The target was a DUF7124 domain-containing protein from Halobacteria.

Target sequence: MTSETMTLAFELAALQRTREPQAVVVDARRWAQHVGLLSADPDAADVFSAEHLVRRDFQVRSTFLSLRRLSSRFQTERHVLVGDASEQPESLPQDGWEYLGLEDAATAAGWDLEDPETTSRTRWSRWSDRVSRTRK

Starting nanobody (numbered sequentially, like the target): EVQLLESGGGEVQPGGSLRLSCAASGFKISSNDMSWYRQAPGKQREWVSEILSNGSTLYAESVKGRFTISRDNAKNTLYLQMSSLRAEDTAVYYCAKPTDDWMMDDVDHWGQGTLVTVKP

This is the structural model for those sequences.
């Protein structure tokens, strides 16, 4: 038996919280037939995708109309939005869409998240330690 | 030159029906997504319905089951059949041609609008 087919949409804000956005999207493609971005700011999504080498099957606004257009064009059995907030947005269509908070998704999939409480200097220090310890 | 001309608006009693038409010129509606929007007094313009170039139809939740979007490609005309009309459906209705990039939520061209008034 095959699992249900899925279209997975990441809010840009959610992907921006992942440590390695490219790896997250690559991993998501192992179990979702279509993977893409939702963003209120298309230019910001373009810059992010170029910077992190994220391949997108689609990029749409986070509006009811855009999500309905998306589910009509990608007719998989499930449509899942992975978002930064714990609660689904008001724009999410009531039928045909599921919401998953980024922290729950990351826990289930094993994705590493950025530490939002970490100061910028602390993050830099951890990077340096990891590079030194894993060089050989 | 792209033009969109709405017609069919008017006054109707609650529970009544109207059919709006939008005659398009300068492009083929069969090759484009086409939309209806409306703007009630004192409110922002809101999306109502859309027919995709592949024939799929989409509806705002507030009109689903009451409104039917359709087109006649030979006449290059878009329609909105409205039934079970309510006072809150009172608005100017606009025909719209969205941008070619369906992923962008933008409109290339608007019609002038046709007024629908549902008597209280």

All structures and effects on binding described here were computed rather than measured, and reflect how a prediction model judged the interface.

The first step made the mutation M103G in the binder's CDR3 loop, removing a methionine that rested against target F58, Q59 and V60. The predicted effect was neutral, and the starting nanobody remained the parent sequence. G103 formed a backbone-to-backbone hydrogen bond with target R61, and binder W102 reached target F74, which may have offset the lost packing.

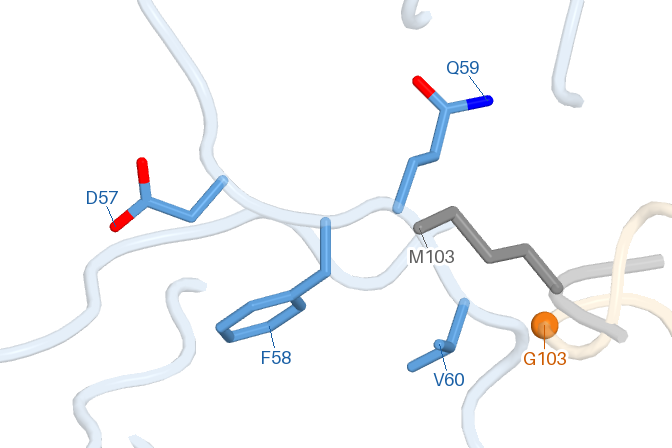
M103G beside target D57, F58, Q59 and V60, with the old side chain in gray, the new residue in orange and the target in blue. Dashes in these pictures mark polar contacts in a single prediction; only those that persist from model to model count as bonds in the text.

The next step combined E50V, D105S and D106K. Binder E50, in CDR2, and D105 both formed salt bridges with target R69; D105 also lay against target R61, which D106 only grazed. The set was predicted to destabilize the complex and was dropped. The variant could not be placed reliably on the target. Removing three acids and adding a lysine plausibly suited this arginine-rich surface poorly, though no single mutation could be blamed.

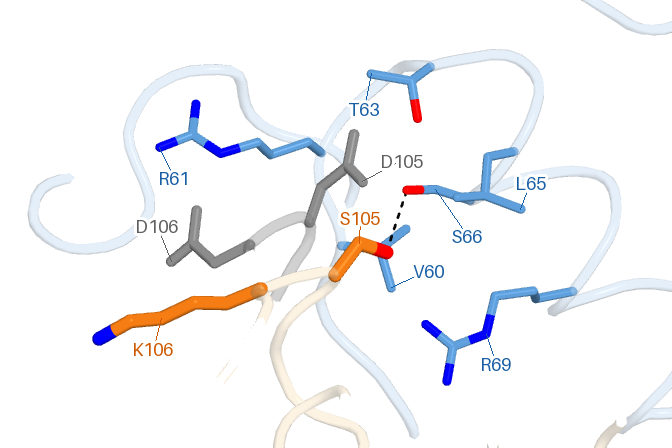
D105S and D106K near target R61, S66 and R69.

S35Y in CDR1 was then tried with L52Q and L58W in CDR2. S35 had lightly touched target R69, L52 had skimmed target R69, S72 and R73, and L58 had leaned on target R68 and R69. The predicted effect was negative, so the parent sequence stood. The modelled arrangement was too uncertain to assign new contacts. Crowding by the two aromatic rings and the loss of a hydrophobic side chain at position 52 were both possible causes.

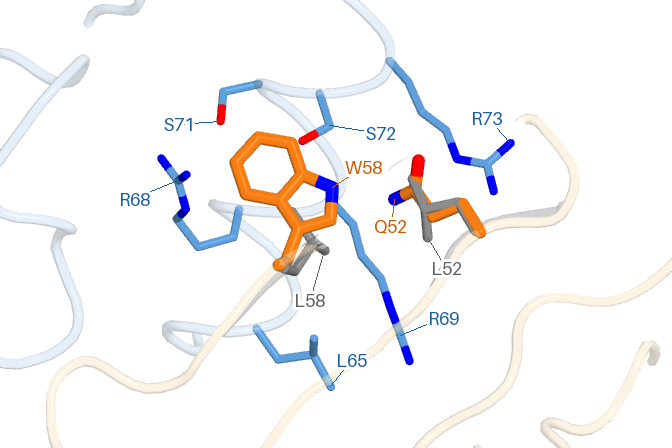
L58W and L52Q, superimposed on the parent's pose, near target L65, R68, R69, S72 and R73.

D101G removed a CDR3 aspartate that had no consistent contact with the target. The predicted effect was strongly positive, and the variant became the parent sequence. The binder settled into a different pose, with the G101 backbone hydrogen bonded to target R73. Binder Y37 gained a hydrogen bond to target R69, and binder E50 packed against target L65 and R69. In exchange, binder D33 lost its salt bridge to target R73, while binder L58 lost its packing, and W102 its backbone hydrogen bond, with target R69. Glycine allows backbone angles that other residues resist, so it probably let the loop find a better fit.

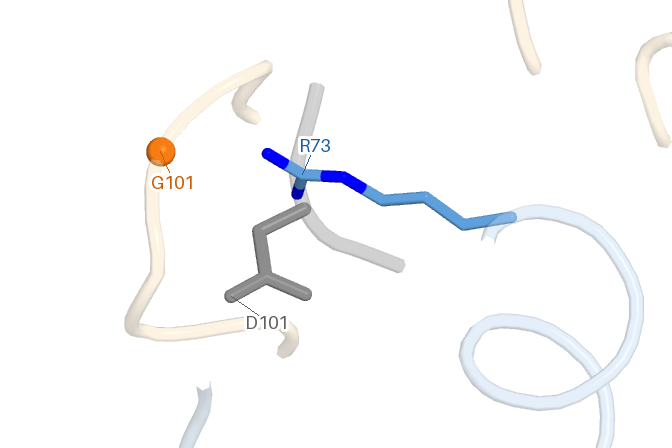
D101G and target R73, with the earlier binder superimposed on the variant's pose.

M104L altered a methionine that, in the shifted pose, lay among target F58, Q59, V60, R69, L70 and R73, its backbone hydrogen bonded to Q59 and R69. Predicted stability was essentially unchanged, and the mutation was not kept. Leucine preserved both hydrogen bonds and most of the packing, suggesting that either hydrophobic side chain could fill this site.

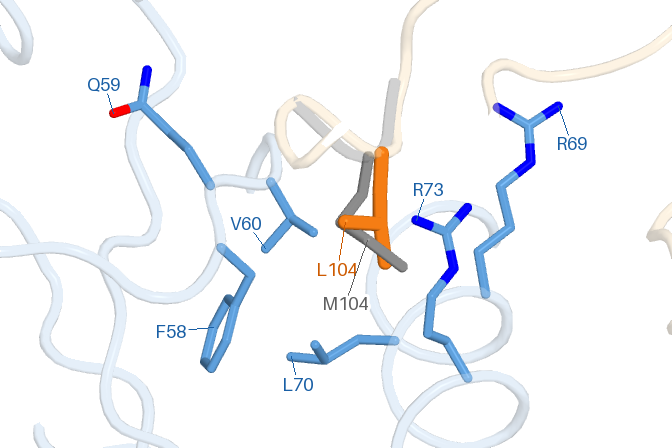
M104L among target F58, Q59, V60, R69, L70 and R73.

W102I replaced a tryptophan that lay against target R56, F58 and Q59 and shared a backbone hydrogen bond with Q59. It was predicted to stabilize the complex and was carried forward. Isoleucine kept that bond and packed against target D57 and F58. Because β-branched residues favor an extended backbone, it may have supported the pairing between CDR3 and this target loop.

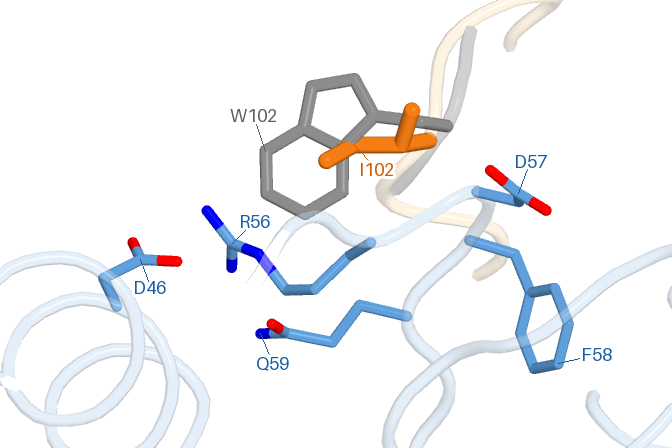
W102I with target D46, R56, D57, F58 and Q59.

The following step, D106Y, changed an aspartate in marginal contact with target R69. Its predicted effect was negative, and the aspartate stayed. The tyrosine merely brushed target P42, so the binder probably gave up a useful charge near the target's arginines for very little packing.

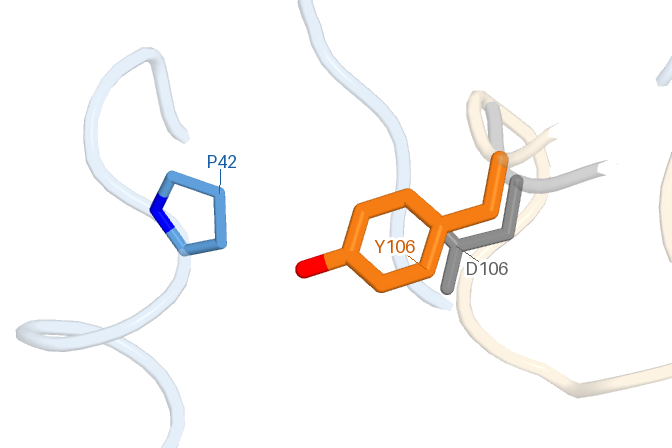
D106Y near target P42.

L52F enlarged a CDR2 residue that now sat against R68, R69 and S72 on a target helix. The predicted effect was positive, and F52 entered the parent sequence. The ring touched the same three residues, while hydrogen bonds appeared from binder D33, S35 and S56 to target S72, R69 and R68, respectively. Its broad face likely covered the arginine side chains better and helped seat the neighboring polar groups.

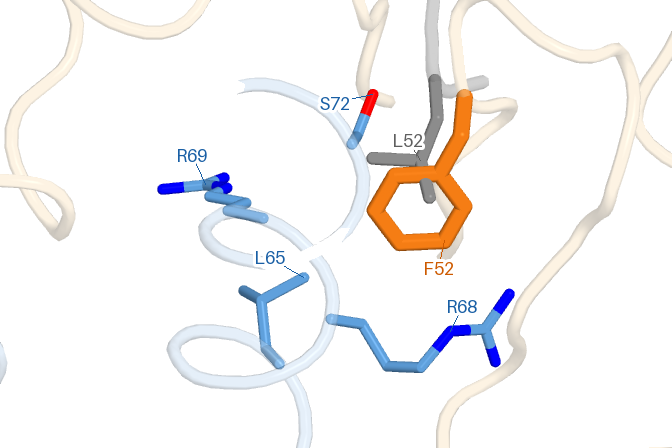
L52F beside target L65, R68, R69 and S72.

I102Q, M103R and M104V were made together. I102 had contacted target D57 and F58, M103 target Q59, and M104 target F58, V60, R69, L70 and R73. The net predicted effect was neutral, and none was retained. Q102 hydrogen bonded to target R56, and R103 met target P42 and formed salt bridges with target D43 and D46. However, the shorter V104 did not reach target F58 or R73, binder L58 left target R68, and backbone bonds to target R69 were lost. The polar gains and these losses may have cancelled.

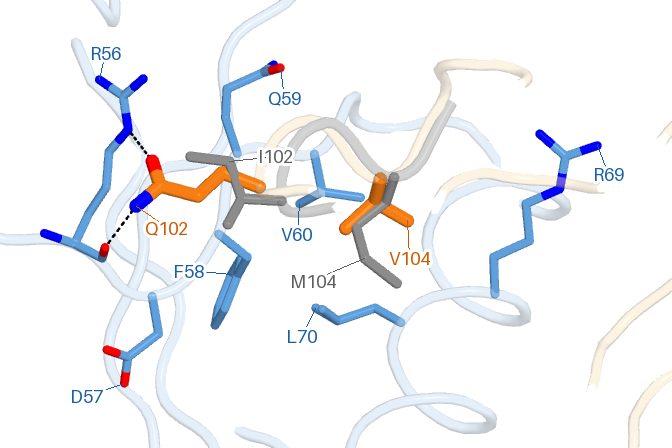
M104V and I102Q with target R56 through V60, R69 and L70.

Another step joined M103D, M104L and D108S. M103 had rested on target Q59 and M104 in the patch around target V60 and L70, whereas D108 had no regular partner. The combination was predicted to stabilize the complex and became the parent sequence. D103 added a hydrogen bond to target Q59, and L104 packed against target F58, V60, L70, R73 and F74. Binder D105 gained packing with target S66 and a salt bridge to target R69. That arginine lost its hydrogen bonds to binder positions 35 and 104 and its packing with binder P98, and binder L58 left target R68. Since M104L alone had been neutral in an earlier parent, the benefit may have come from the other mutations or from the three acting together.

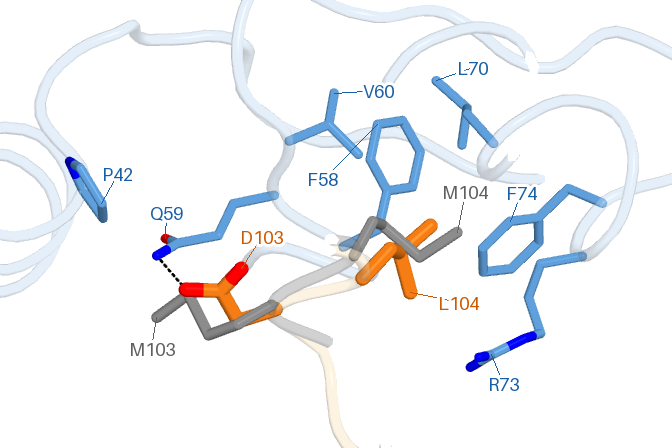
M104L and M103D with target F58, Q59, V60, L70, R73 and F74.

T57Q lengthened a CDR2 residue that only just reached target R68. No appreciable change in binding was predicted, and threonine was retained. The glutamine found no lasting contact, consistent with a peripheral position.

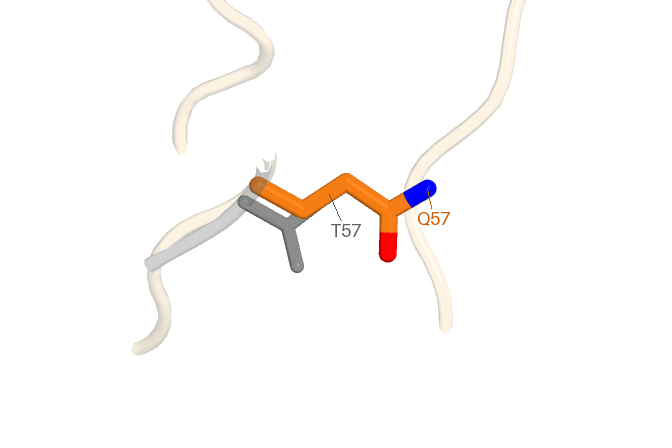
T57Q, with no target residue close enough to be drawn.

T57I was next combined with P98R and T99A in CDR3. T57 and P98 had grazed target R68 and R73, respectively, and the T99 backbone had hydrogen bonded to R73. The predicted effect was negative, and all three were discarded. A99 kept the backbone bond and I57 had no persistent partner, but R98 pressed against target R69. Binder Y37 lost its hydrogen bond to R69 and binder I102 its packing with target R56, although binder L58 regained target R68. Repulsion between the two arginines was a likely cause, but P98R was not tested alone.

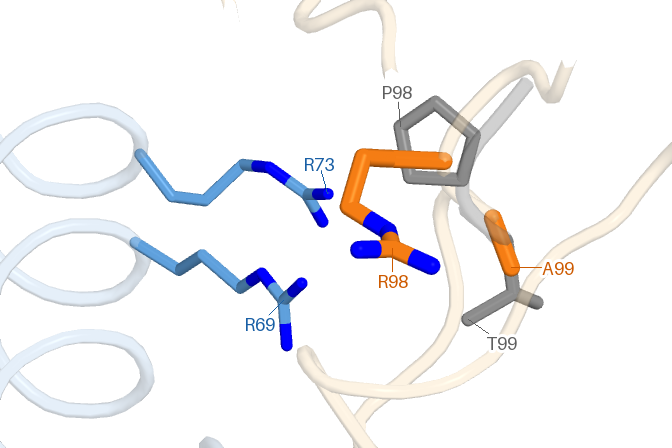
P98R and T99A near target R69 and R73.

S35T added a methyl group to a serine in slight contact with target R69. With a neutral predicted effect, it left the parent sequence unchanged. Threonine touched R69 just as lightly, so the extra carbon apparently contributed little.

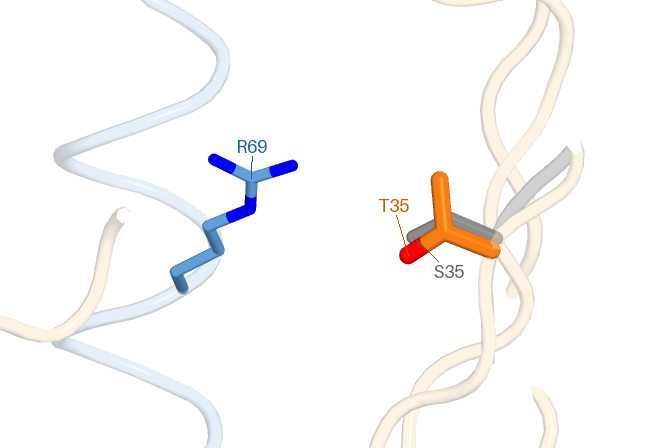
S35T beside target R69.

L58Q replaced a leucine lying against target F64 and L65. It was predicted neither to stabilize nor to destabilize the complex and was not adopted. Glutamine kept the F64 contact and hydrogen bonded to target R68, as did the backbone of binder T57, while binder S53 bonded to target S72. These bonds may only have repaid the lost L65 packing and the cost of displacing water.

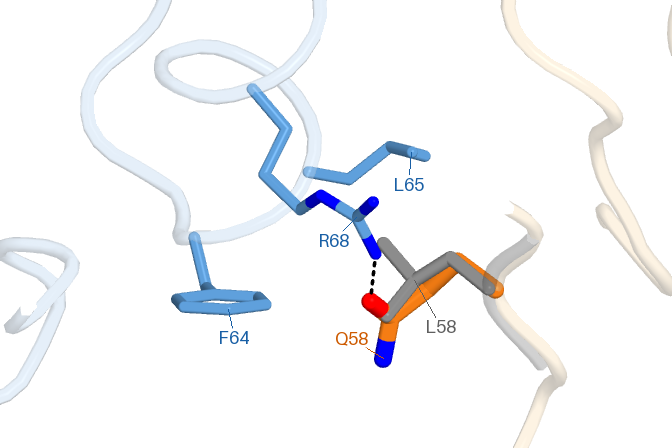
L58Q with target F64, L65 and R68.

K28T changed a CDR1 lysine that made no sustained contact with the target. The predicted effect was neutral, and lysine stayed. Threonine found no partner either, suggesting that the position lay outside the interface.

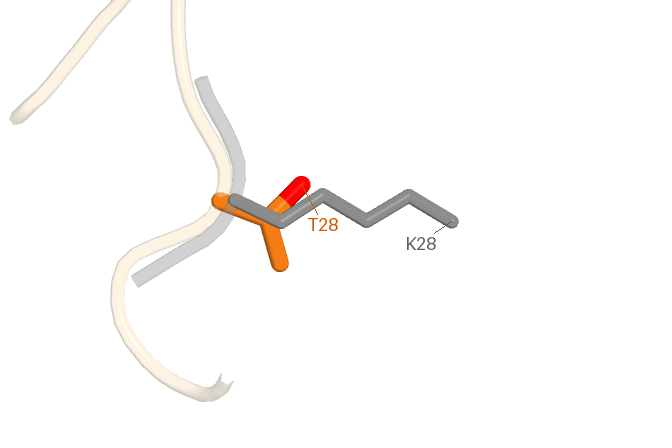
K28T, with no target residue within drawing distance.

The best design carried L52F, D101G, W102I, M103D, M104L and D108S. Its interface was modelled with confidence, and its complex was predicted to be far more stable than the starting one.

Final sequence: EVQLLESGGGEVQPGGSLRLSCAASGFKISSNDMSWYRQAPGKQREWVSEIFSNGSTLYAESVKGRFTISRDNAKNTLYLQMSSLRAEDTAVYYCAKPTDGIDLDDVSHWGQGTLVTVKP

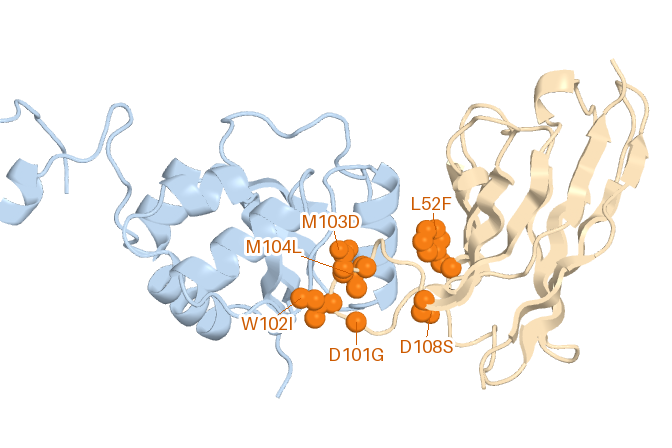
The final complex, with the target in pale blue, the binder in pale orange and the mutated side chains as orange spheres.

Overall, the predictions favored a binder that engaged both the target loop from R56 to R61 and the adjoining arginine-rich helix. In CDR3, this meant glycine at 101, the largest predicted gain, followed by isoleucine at 102 and a hydrophobic leucine or methionine at 104 against target F58, V60 and L70. The backbones of 102 and 104 paired with target Q59, while position 103 appeared more tolerant. Along the helix, the predictions favored an aromatic ring at binder position 52, with binder W47 and L58 covering the patch at target F64 and L65.

Target R69 was best served by acidic and hydrogen-bonding partners, namely binder E50, D105 and Y37, with D106 also worth keeping. The predictions disfavored sets of mutations that stripped these acids, placed a positive charge beside R69, or combined bulky rings at 35 and 58 with a polar residue at 52. Extra hydrogen bonds or salt bridges brought no predicted gain in the variants that traded a packed leucine or isoleucine for glutamine.